A nanobody against an ASCH domain-containing protein

The target is an ASCH domain-containing protein: MRVLAVKPKYAHNIIDGKKTIEVRSRETRIRERIAIYATSPEQKIIGTVEIVASSRCNDDIEYEIYKNEHLAPSEYYKEGKTCFWHLRRHLKFETPISYKPPKGAVVWSNFELPEGE

The starting nanobody, numbered sequentially along its chain, is: QVQLVESGGGLVQAGGSLTLSCVASGRTSNINAVGWFRQAPGKEREFVAAIFLIDGSTNYADSVKGRFTISRDDAKNTVYLQMNSLKPEETAVYYCAALEVRIVGGRTESKSYWGQGTQVTVSS

Co-folded model of the target and the binder:
Amino acid sequence: MRVLAVKPKYAHNIIDGKKTIEVRSRETRIRERIAIYATSPEQKIIGTVEIVASSRCNDDIEYEIYKNEHLAPSEYYKEGKTCFWHLRRHLKFETPISYKPPKGAVVWSNFELPEGE
Amino acid sequence: QVQLVESGGGLVQAGGSLTLSCVASGRTSNINAVGWFRQAPGKEREFVAAIFLIDGSTNYADSVKGRFTISRDDAKNTVYLQMNSLKPEETAVYYCAALEVRIVGGRTESKSYWGQGTQVTVSS
């Protein structure tokens, strides 16, 4: 399963179902269930979510109108670069899984979930 | 192609209420959302509230939750902002903005339209 590295605050917002748009600097063609890794200091896989769509955010008005879906600060908007990854079907783990990303993995890595997760 | 006209601004005492209106005209069929923004002197423009026209869902800035209500009248192509318990720091020019969204070739394209703004002044 692909693992997405996310800062703890936003990672928890995703897995709690509060954040349904992930803000990134490029679109993605990935359309699958992914694991969410809460980065330092937590360093744990906290749940899974499905990427269902990707779109380009075309201006700052669109960015701010979707504020309650992305929960990201206004200064994260970059004209010509900001993209939305649309997330659905969040699943929170009862017990977060300690995980050490492979050396050189920045955004994406791979992890095989324990059976029953 | 889409014109937005705000009205309802004015002078109100702190703790008072005011209703802003935004009337849309022109080719409005692809308008996905309407929002209110405000800009105080010397500050950056900030988001206040939005309504999504397909399902009626709403978003509010944290600073206005529980005091402001955005609503619509589809028959009049009008969006309202009811502002209650107004504070002096909410003195600003309030702008209506509309987001047109189209799907072209499998990609989302958007265009934004702005009104001229309406002055709201909250006296202490």
């Amino acid at each position: 399963m692909r693992v997405l590295a996310v800062k703890p605050k936003y990672a928890h917002n995703i897995i709690d179902g509060k954040k349904t748009i992930e803000v990134r600097s490029r679109e993605t063609r990935i359309r699958e269930r992914i694991a969410i890794y809460a980065t330092s200091p937590e360093q744990k896989i906290i749940g899974t979510v499905e990427i269902v769509a990707s779109s380009r955010c075309n201006d700052d008005i669109e960015y701010e109108i979707y504020k309650n879906e992305h929960l990201a600060p206004s200064e994260y908007y970059k004209e010509g670069k900001t993209c939305f990854w649309h997330l659905r079907r969040h699943l929170k783990f009862e017990t977060p899984i300690s995980y050490k990303p492979p050396k050189g993995a920045v955004v994406w890595s791979n992890f095989e979930l324990p059976e029953g997760e | 192609q889409v014109q937005l006209v705000e009205s309802g601004g004015g002078l109100v005492q702190a703790g008072g209420s005011l209703t802003l209106s935004c009337v849309a005209s022109g080719r409005t069929s692809n308008i996905n959302a309407v929002g209110w923004f405000r800009q105080a002197p010397g500050k950056e423009r900030e988001f206040v509230a939005a309504i999504f026209l397909i399902d009626g869902s709403t978003n509010y800035a944290d600073s206005v939750k529980g005091r402001f209500t955005i609503s619509r009248d589809d028959a009049k192509n009008t969006v309202y902002l009811q502002m209650n318990s107004l504070k002096p720091e909410e003195t600003a020019v309030y702008y209506c903005a509309a987001l047109e969204v189209r799907i072209v070739g499998g990609r989302t394209e958007s265009k934004s339209y702005w009104g001229q703004g309406t002055q709201v002044t909250v006296s202490s």

Every structure and binding outcome here comes from computation, and none from measurement.

The first round makes the substitution S110F in CDR3, and the predicted effect is negative. The binder's Ser110 hydrogen-bonds to Asn58 and Glu62 of the target, while the variant cannot be placed on the target with confidence. Phenylalanine has no hydroxyl and is much larger, so it probably gives up those bonds and crowds a polar site. The starting design remains the incumbent, the best design so far.

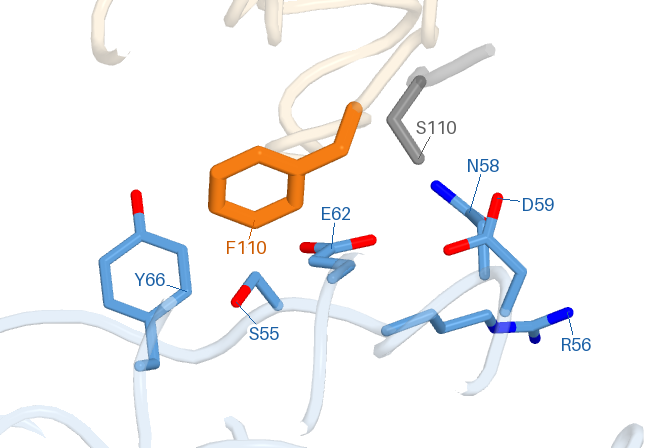
S110F near target Asn58 and Glu62, with the old side chain in gray, the new one in orange and target residues in blue. Each close-up shows one of several predicted models, with close polar atoms joined by dashes; the text counts only contacts that most of the models share.

Round two tries N59D in CDR2, and predicted affinity is lower. The binder's Asn59 hydrogen-bonds to the target's Ile65 backbone and to Glu69, and rests against Asn68. The variant has no reliable model, but the chemistry suggests a cause: aspartate keeps the shape of asparagine while trading a hydrogen-bond donor for a negative charge beside Glu69.

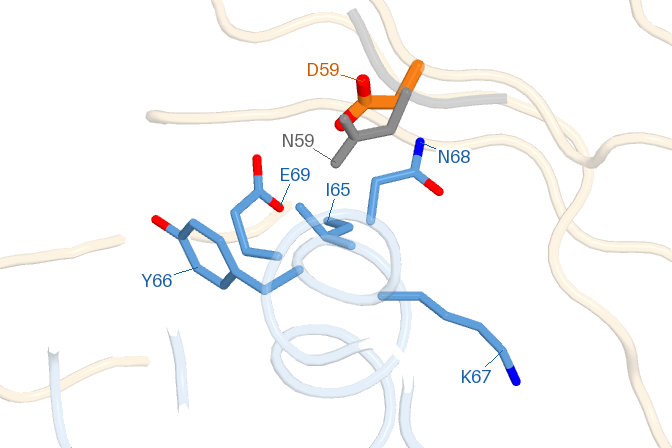
N59D beside target residues Ile65 to Glu69.

Round three combines A33Y in CDR1 with F52I in CDR2 and scores below the incumbent. Both original residues lie against the target's Ile65, and Phe52 also meets Tyr66. The variant's placement is uncertain. Tyrosine may be too large for the space alanine occupies, or isoleucine may cover less than the aromatic ring does, and the pair cannot be separated.

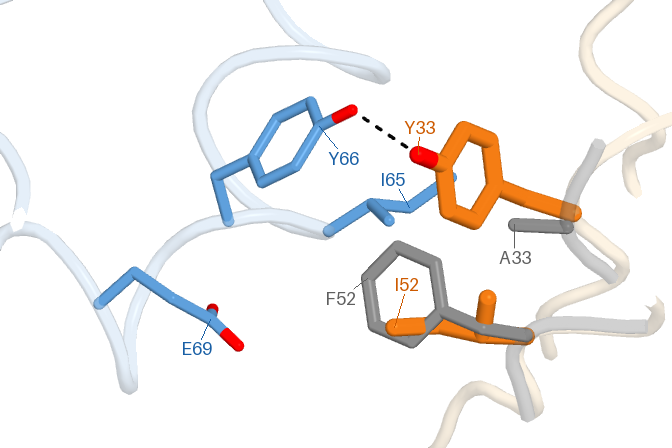
A33Y and F52I with target Ile65, Tyr66 and Glu69.

In round four, T108L and S112E, both in CDR3, are together expected to reduce affinity. Thr108 only grazes the target's Ser55 and Asn58, whereas Ser112 hydrogen-bonds to Asp59 and lies against Ile61. No dependable complex emerges for the variant. Repulsion between the new glutamate and Asp59 is plausible, although the leucine may also contribute.

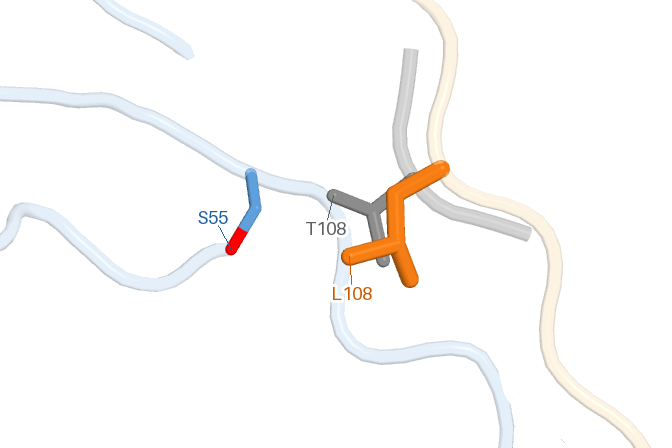
T108L near target Ser55, with the variant overlaid on the earlier pose.

Round five introduces S29D in CDR1, and predicted affinity is essentially unchanged. Neither serine nor aspartate makes a lasting contact with the target, so the added charge probably sits too far away to matter. The substitution is not kept.

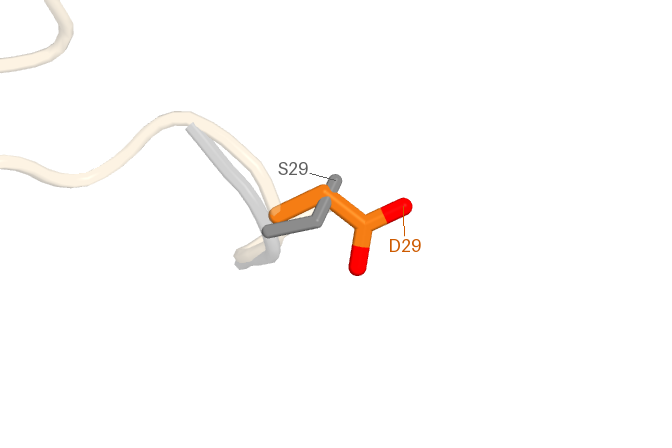
S29D, with the old binder overlaid on the new pose and no target residue close enough to draw.

Round six pairs F52R with S110T and scores level with the incumbent. Arg52 keeps the contact with the target's Tyr66 and exchanges packing on Ile65 for a hydrogen bond to its backbone and a salt bridge to Glu69. Thr110 retains the hydrogen bonds to Asn58 and Glu62 and adds packing against Glu62, consistent with a need for a small hydroxyl side chain here. The new polar contacts may simply offset the lost hydrophobic one, and neither substitution is retained.

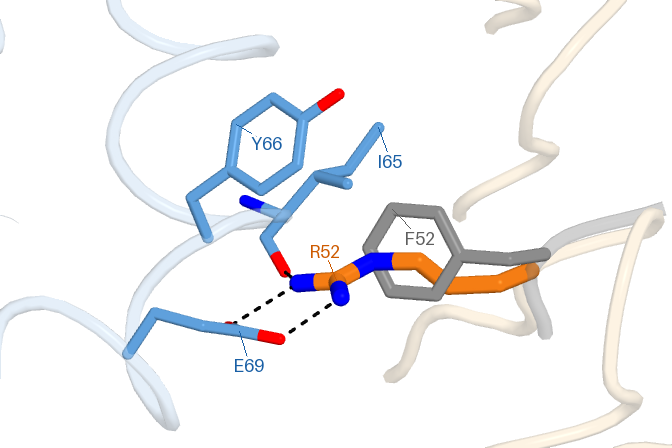
F52R with target Ile65, Tyr66 and Glu69.

Round seven tests S112Y, for which the predicted effect is negative. The binder's serine fits against the target's Asp59 and Ile61, and with tyrosine the complex is no longer modelled with confidence. Tyrosine also carries a hydroxyl, but at the far end of a bulky ring. With round four, this suggests that the position has little room for a longer side chain.

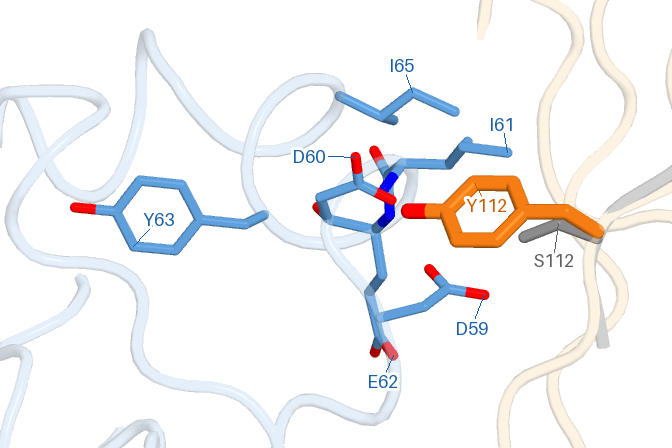
S112Y near target Asp59 and Ile61, with the variant overlaid on the earlier pose.

Round eight makes T108K, and predicted affinity is higher. Where threonine merely brushes the target, lysine packs against Ser55 on a target strand, and the framework residue Phe47 gains contact with Ile65. The longer reach is a likely benefit, and a positive charge may suit the acidic surface nearby. This design becomes the incumbent.

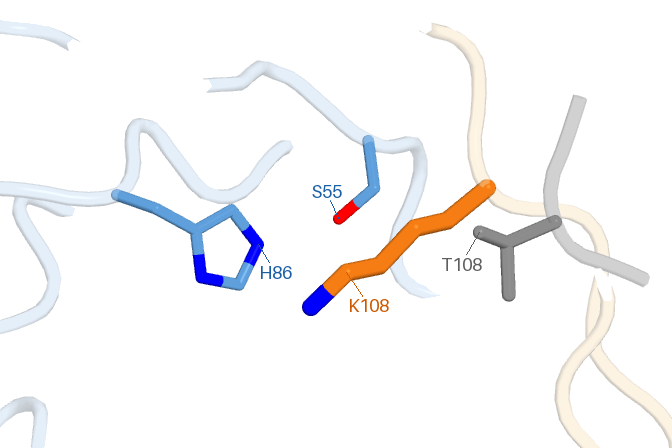
T108K with target Ser55 and His86.

Round nine applies A33G, and the variant scores above the incumbent. By this stage Ala33 has only a glancing contact with the target's Ile65, as does the glycine that replaces it. The differences lie elsewhere. The binder's Phe37 leaves Glu64 and Ile65 for Asp60, and Phe47 loses Ile65. The backbone of Thr58 gains a hydrogen bond to Asn68, and Asn59 gains one to the backbone of Glu64. Removing a methyl group may let the target helix settle differently against the binder. A33G is carried forward alongside T108K.

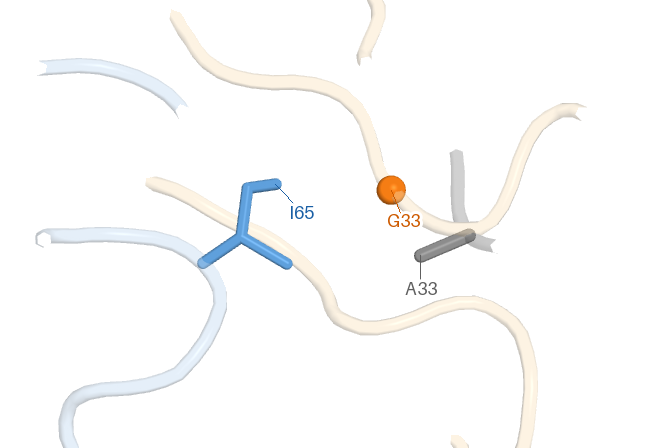
A33G beside target Ile65.

Round ten combines A50W and F52K in CDR2, and the predicted effect is strongly negative. Ala50 and Phe52 both press on the target's Ile65, with Phe52 also covering Tyr66, and the variant finds no convincing position on the target. Since a positive residue at 52 is tolerated in round six, crowding by tryptophan is the likelier cause, though neither substitution is tested alone.

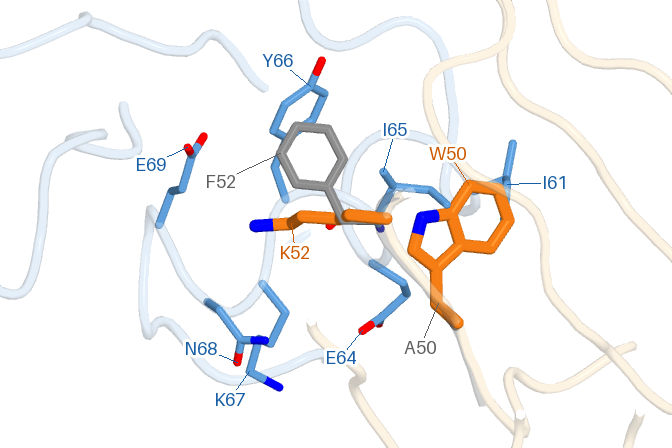
A50W and F52K near target Ile65, Tyr66 and Glu69, with the variant overlaid on the earlier pose.

Round eleven tries V34I in CDR1, with a neutral predicted effect. Valine lightly touches the target's Ile61 and Ile65, and isoleucine lightly touches Ile65 alone. The extra carbon apparently adds no useful packing, and the incumbent stands.

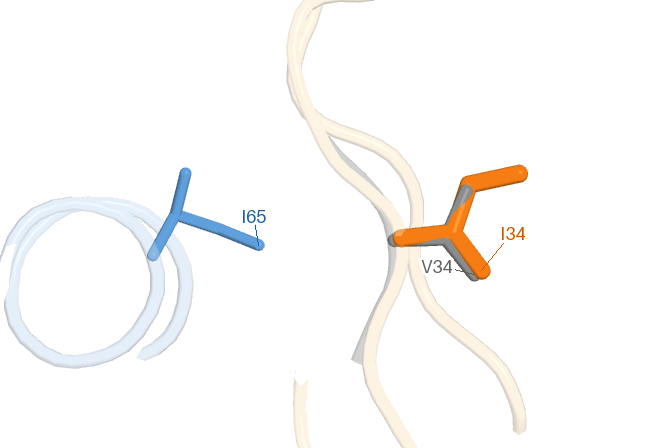
V34I with target Ile65.

In round twelve, I54K in CDR2 and A97P at the base of CDR3 are jointly expected to enhance affinity. Position 54 has no sustained target contact before or after, while proline packs on the target's Ile61 as alanine does. The binder's Trp114 gains packing on Ile61, and Ser112 loses a hydrogen bond to Asn58. Proline may stiffen the loop base, and lysine may complement the acidic helix from a distance, but the contacts do not show which matters. Both substitutions enter the incumbent.

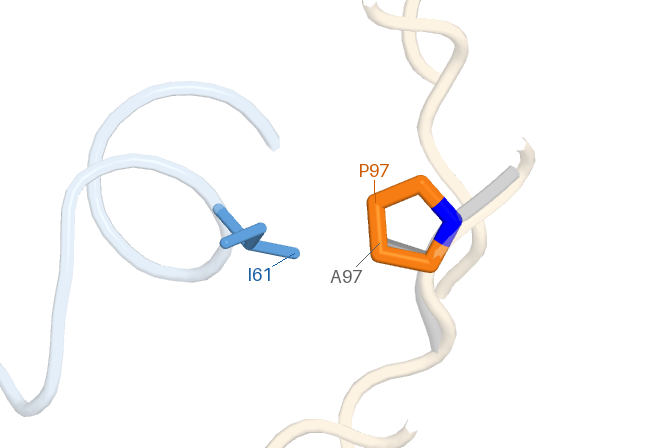
A97P against target Ile61.

Round thirteen tries V34I on this new background, and predicted affinity holds steady. Either side chain just skims the target's Ile65, so the position still seems peripheral. Valine stays.

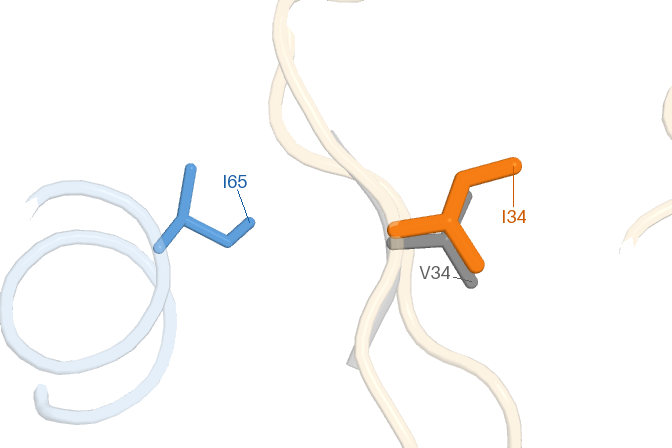
V34I near target Ile65.

Round fourteen makes S57G in CDR2 and scores on a par with the incumbent. Serine and glycine both sit at the fringe of the target's Asn68, which suggests that the hydroxyl contributes little. The substitution is not adopted.

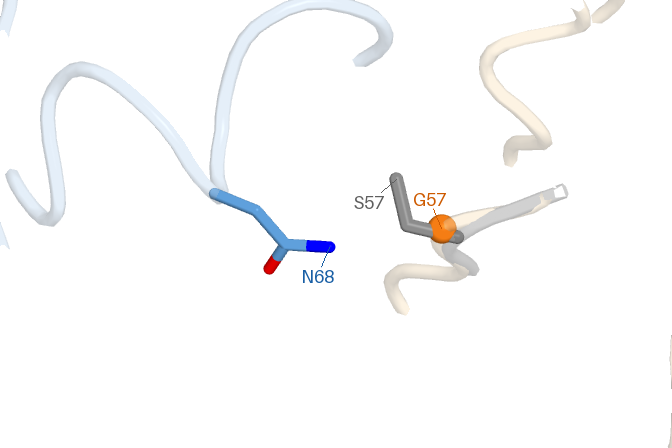
S57G beside target Asn68.

Round fifteen joins V34I to E109V in CDR3, and the predicted effect is negligible. Position 34 keeps its faint contact with the target's Ile65, and position 109 has no persistent contact as either glutamate or valine. The binder's Phe52 loses its packing on Ile65 and Asn59 loses a hydrogen bond to Glu64, yet these losses carry no evident cost. The incumbent is unchanged.

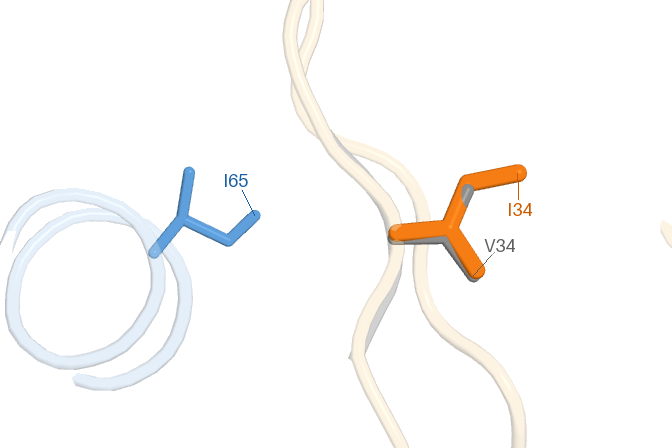
V34I next to target Ile65.

Round sixteen tests P97W, and predicted affinity is far lower. Pro97 sits against the target's Ile61, and the tryptophan variant yields no trustworthy model of the complex. Alanine and proline both fit here, so the large indole probably overfills the space that receives Ile61.

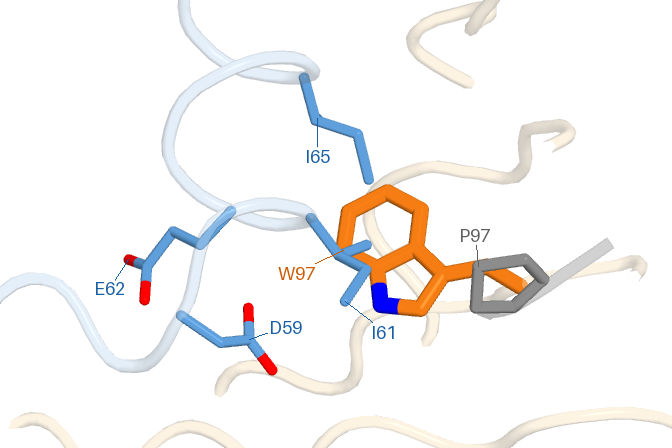
P97W near target Ile61 and Ile65, with the variant overlaid on the earlier pose.

The best design overall is the one from round twelve, carrying A33G, I54K, A97P and T108K. It scores far above the starting nanobody, and its interface is predicted with confidence. Its sequence is: QVQLVESGGGLVQAGGSLTLSCVASGRTSNINGVGWFRQAPGKEREFVAAIFLKDGSTNYADSVKGRFTISRDDAKNTVYLQMNSLKPEETAVYYCPALEVRIVGGRKESKSYWGQGTQVTVSS

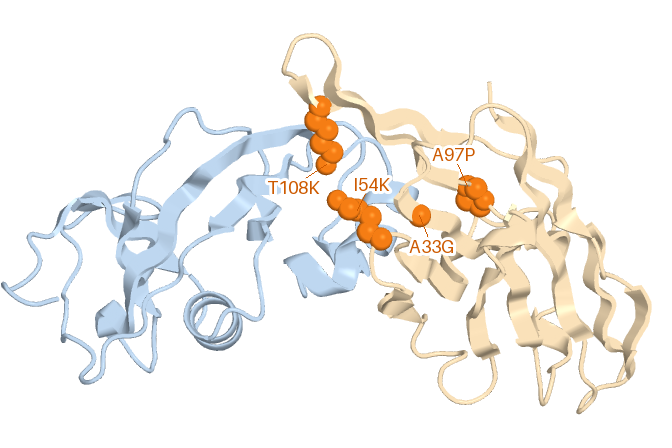
The final complex, with the target in pale blue, the binder in pale orange and side chains that differ from the start as orange spheres.

The predictions favor a binder that cradles the target's helical stretch from Asp60 to Glu69. Target Ile61 is met by the binder's Phe37, Pro97 and Trp114, and target Ile65 by Ala50, Phe52 and Leu99, with Phe52 extending to Tyr66 and Phe47 lying against Glu64. Within this hydrophobic lining, compact residues are preferred: glycine at 33, alanine at 50 and proline or alanine at 97. Variants with a large aromatic at any of these positions score lower, although only 97 is tested alone.

Around that core, the predictions favor hydrogen-bond donors and positive charge. In the final model, the binder's Arg45 forms a salt bridge with Asp60, and Lys108 forms one with Glu62 while packing on Ser55. Binder Asn32 hydrogen-bonds to Tyr66, Asn59 to Glu64 and the Thr58 backbone to Asn68. Small hydroxyl side chains suit 110 and 112, where they bond to the target's Glu62 and Asp59. The changes to avoid are aromatic rings at those serines, and negative charge facing the acidic surface at binder position 59 and probably 112. The substitutions tried at 29, 34, 57 and 109 make little predicted difference.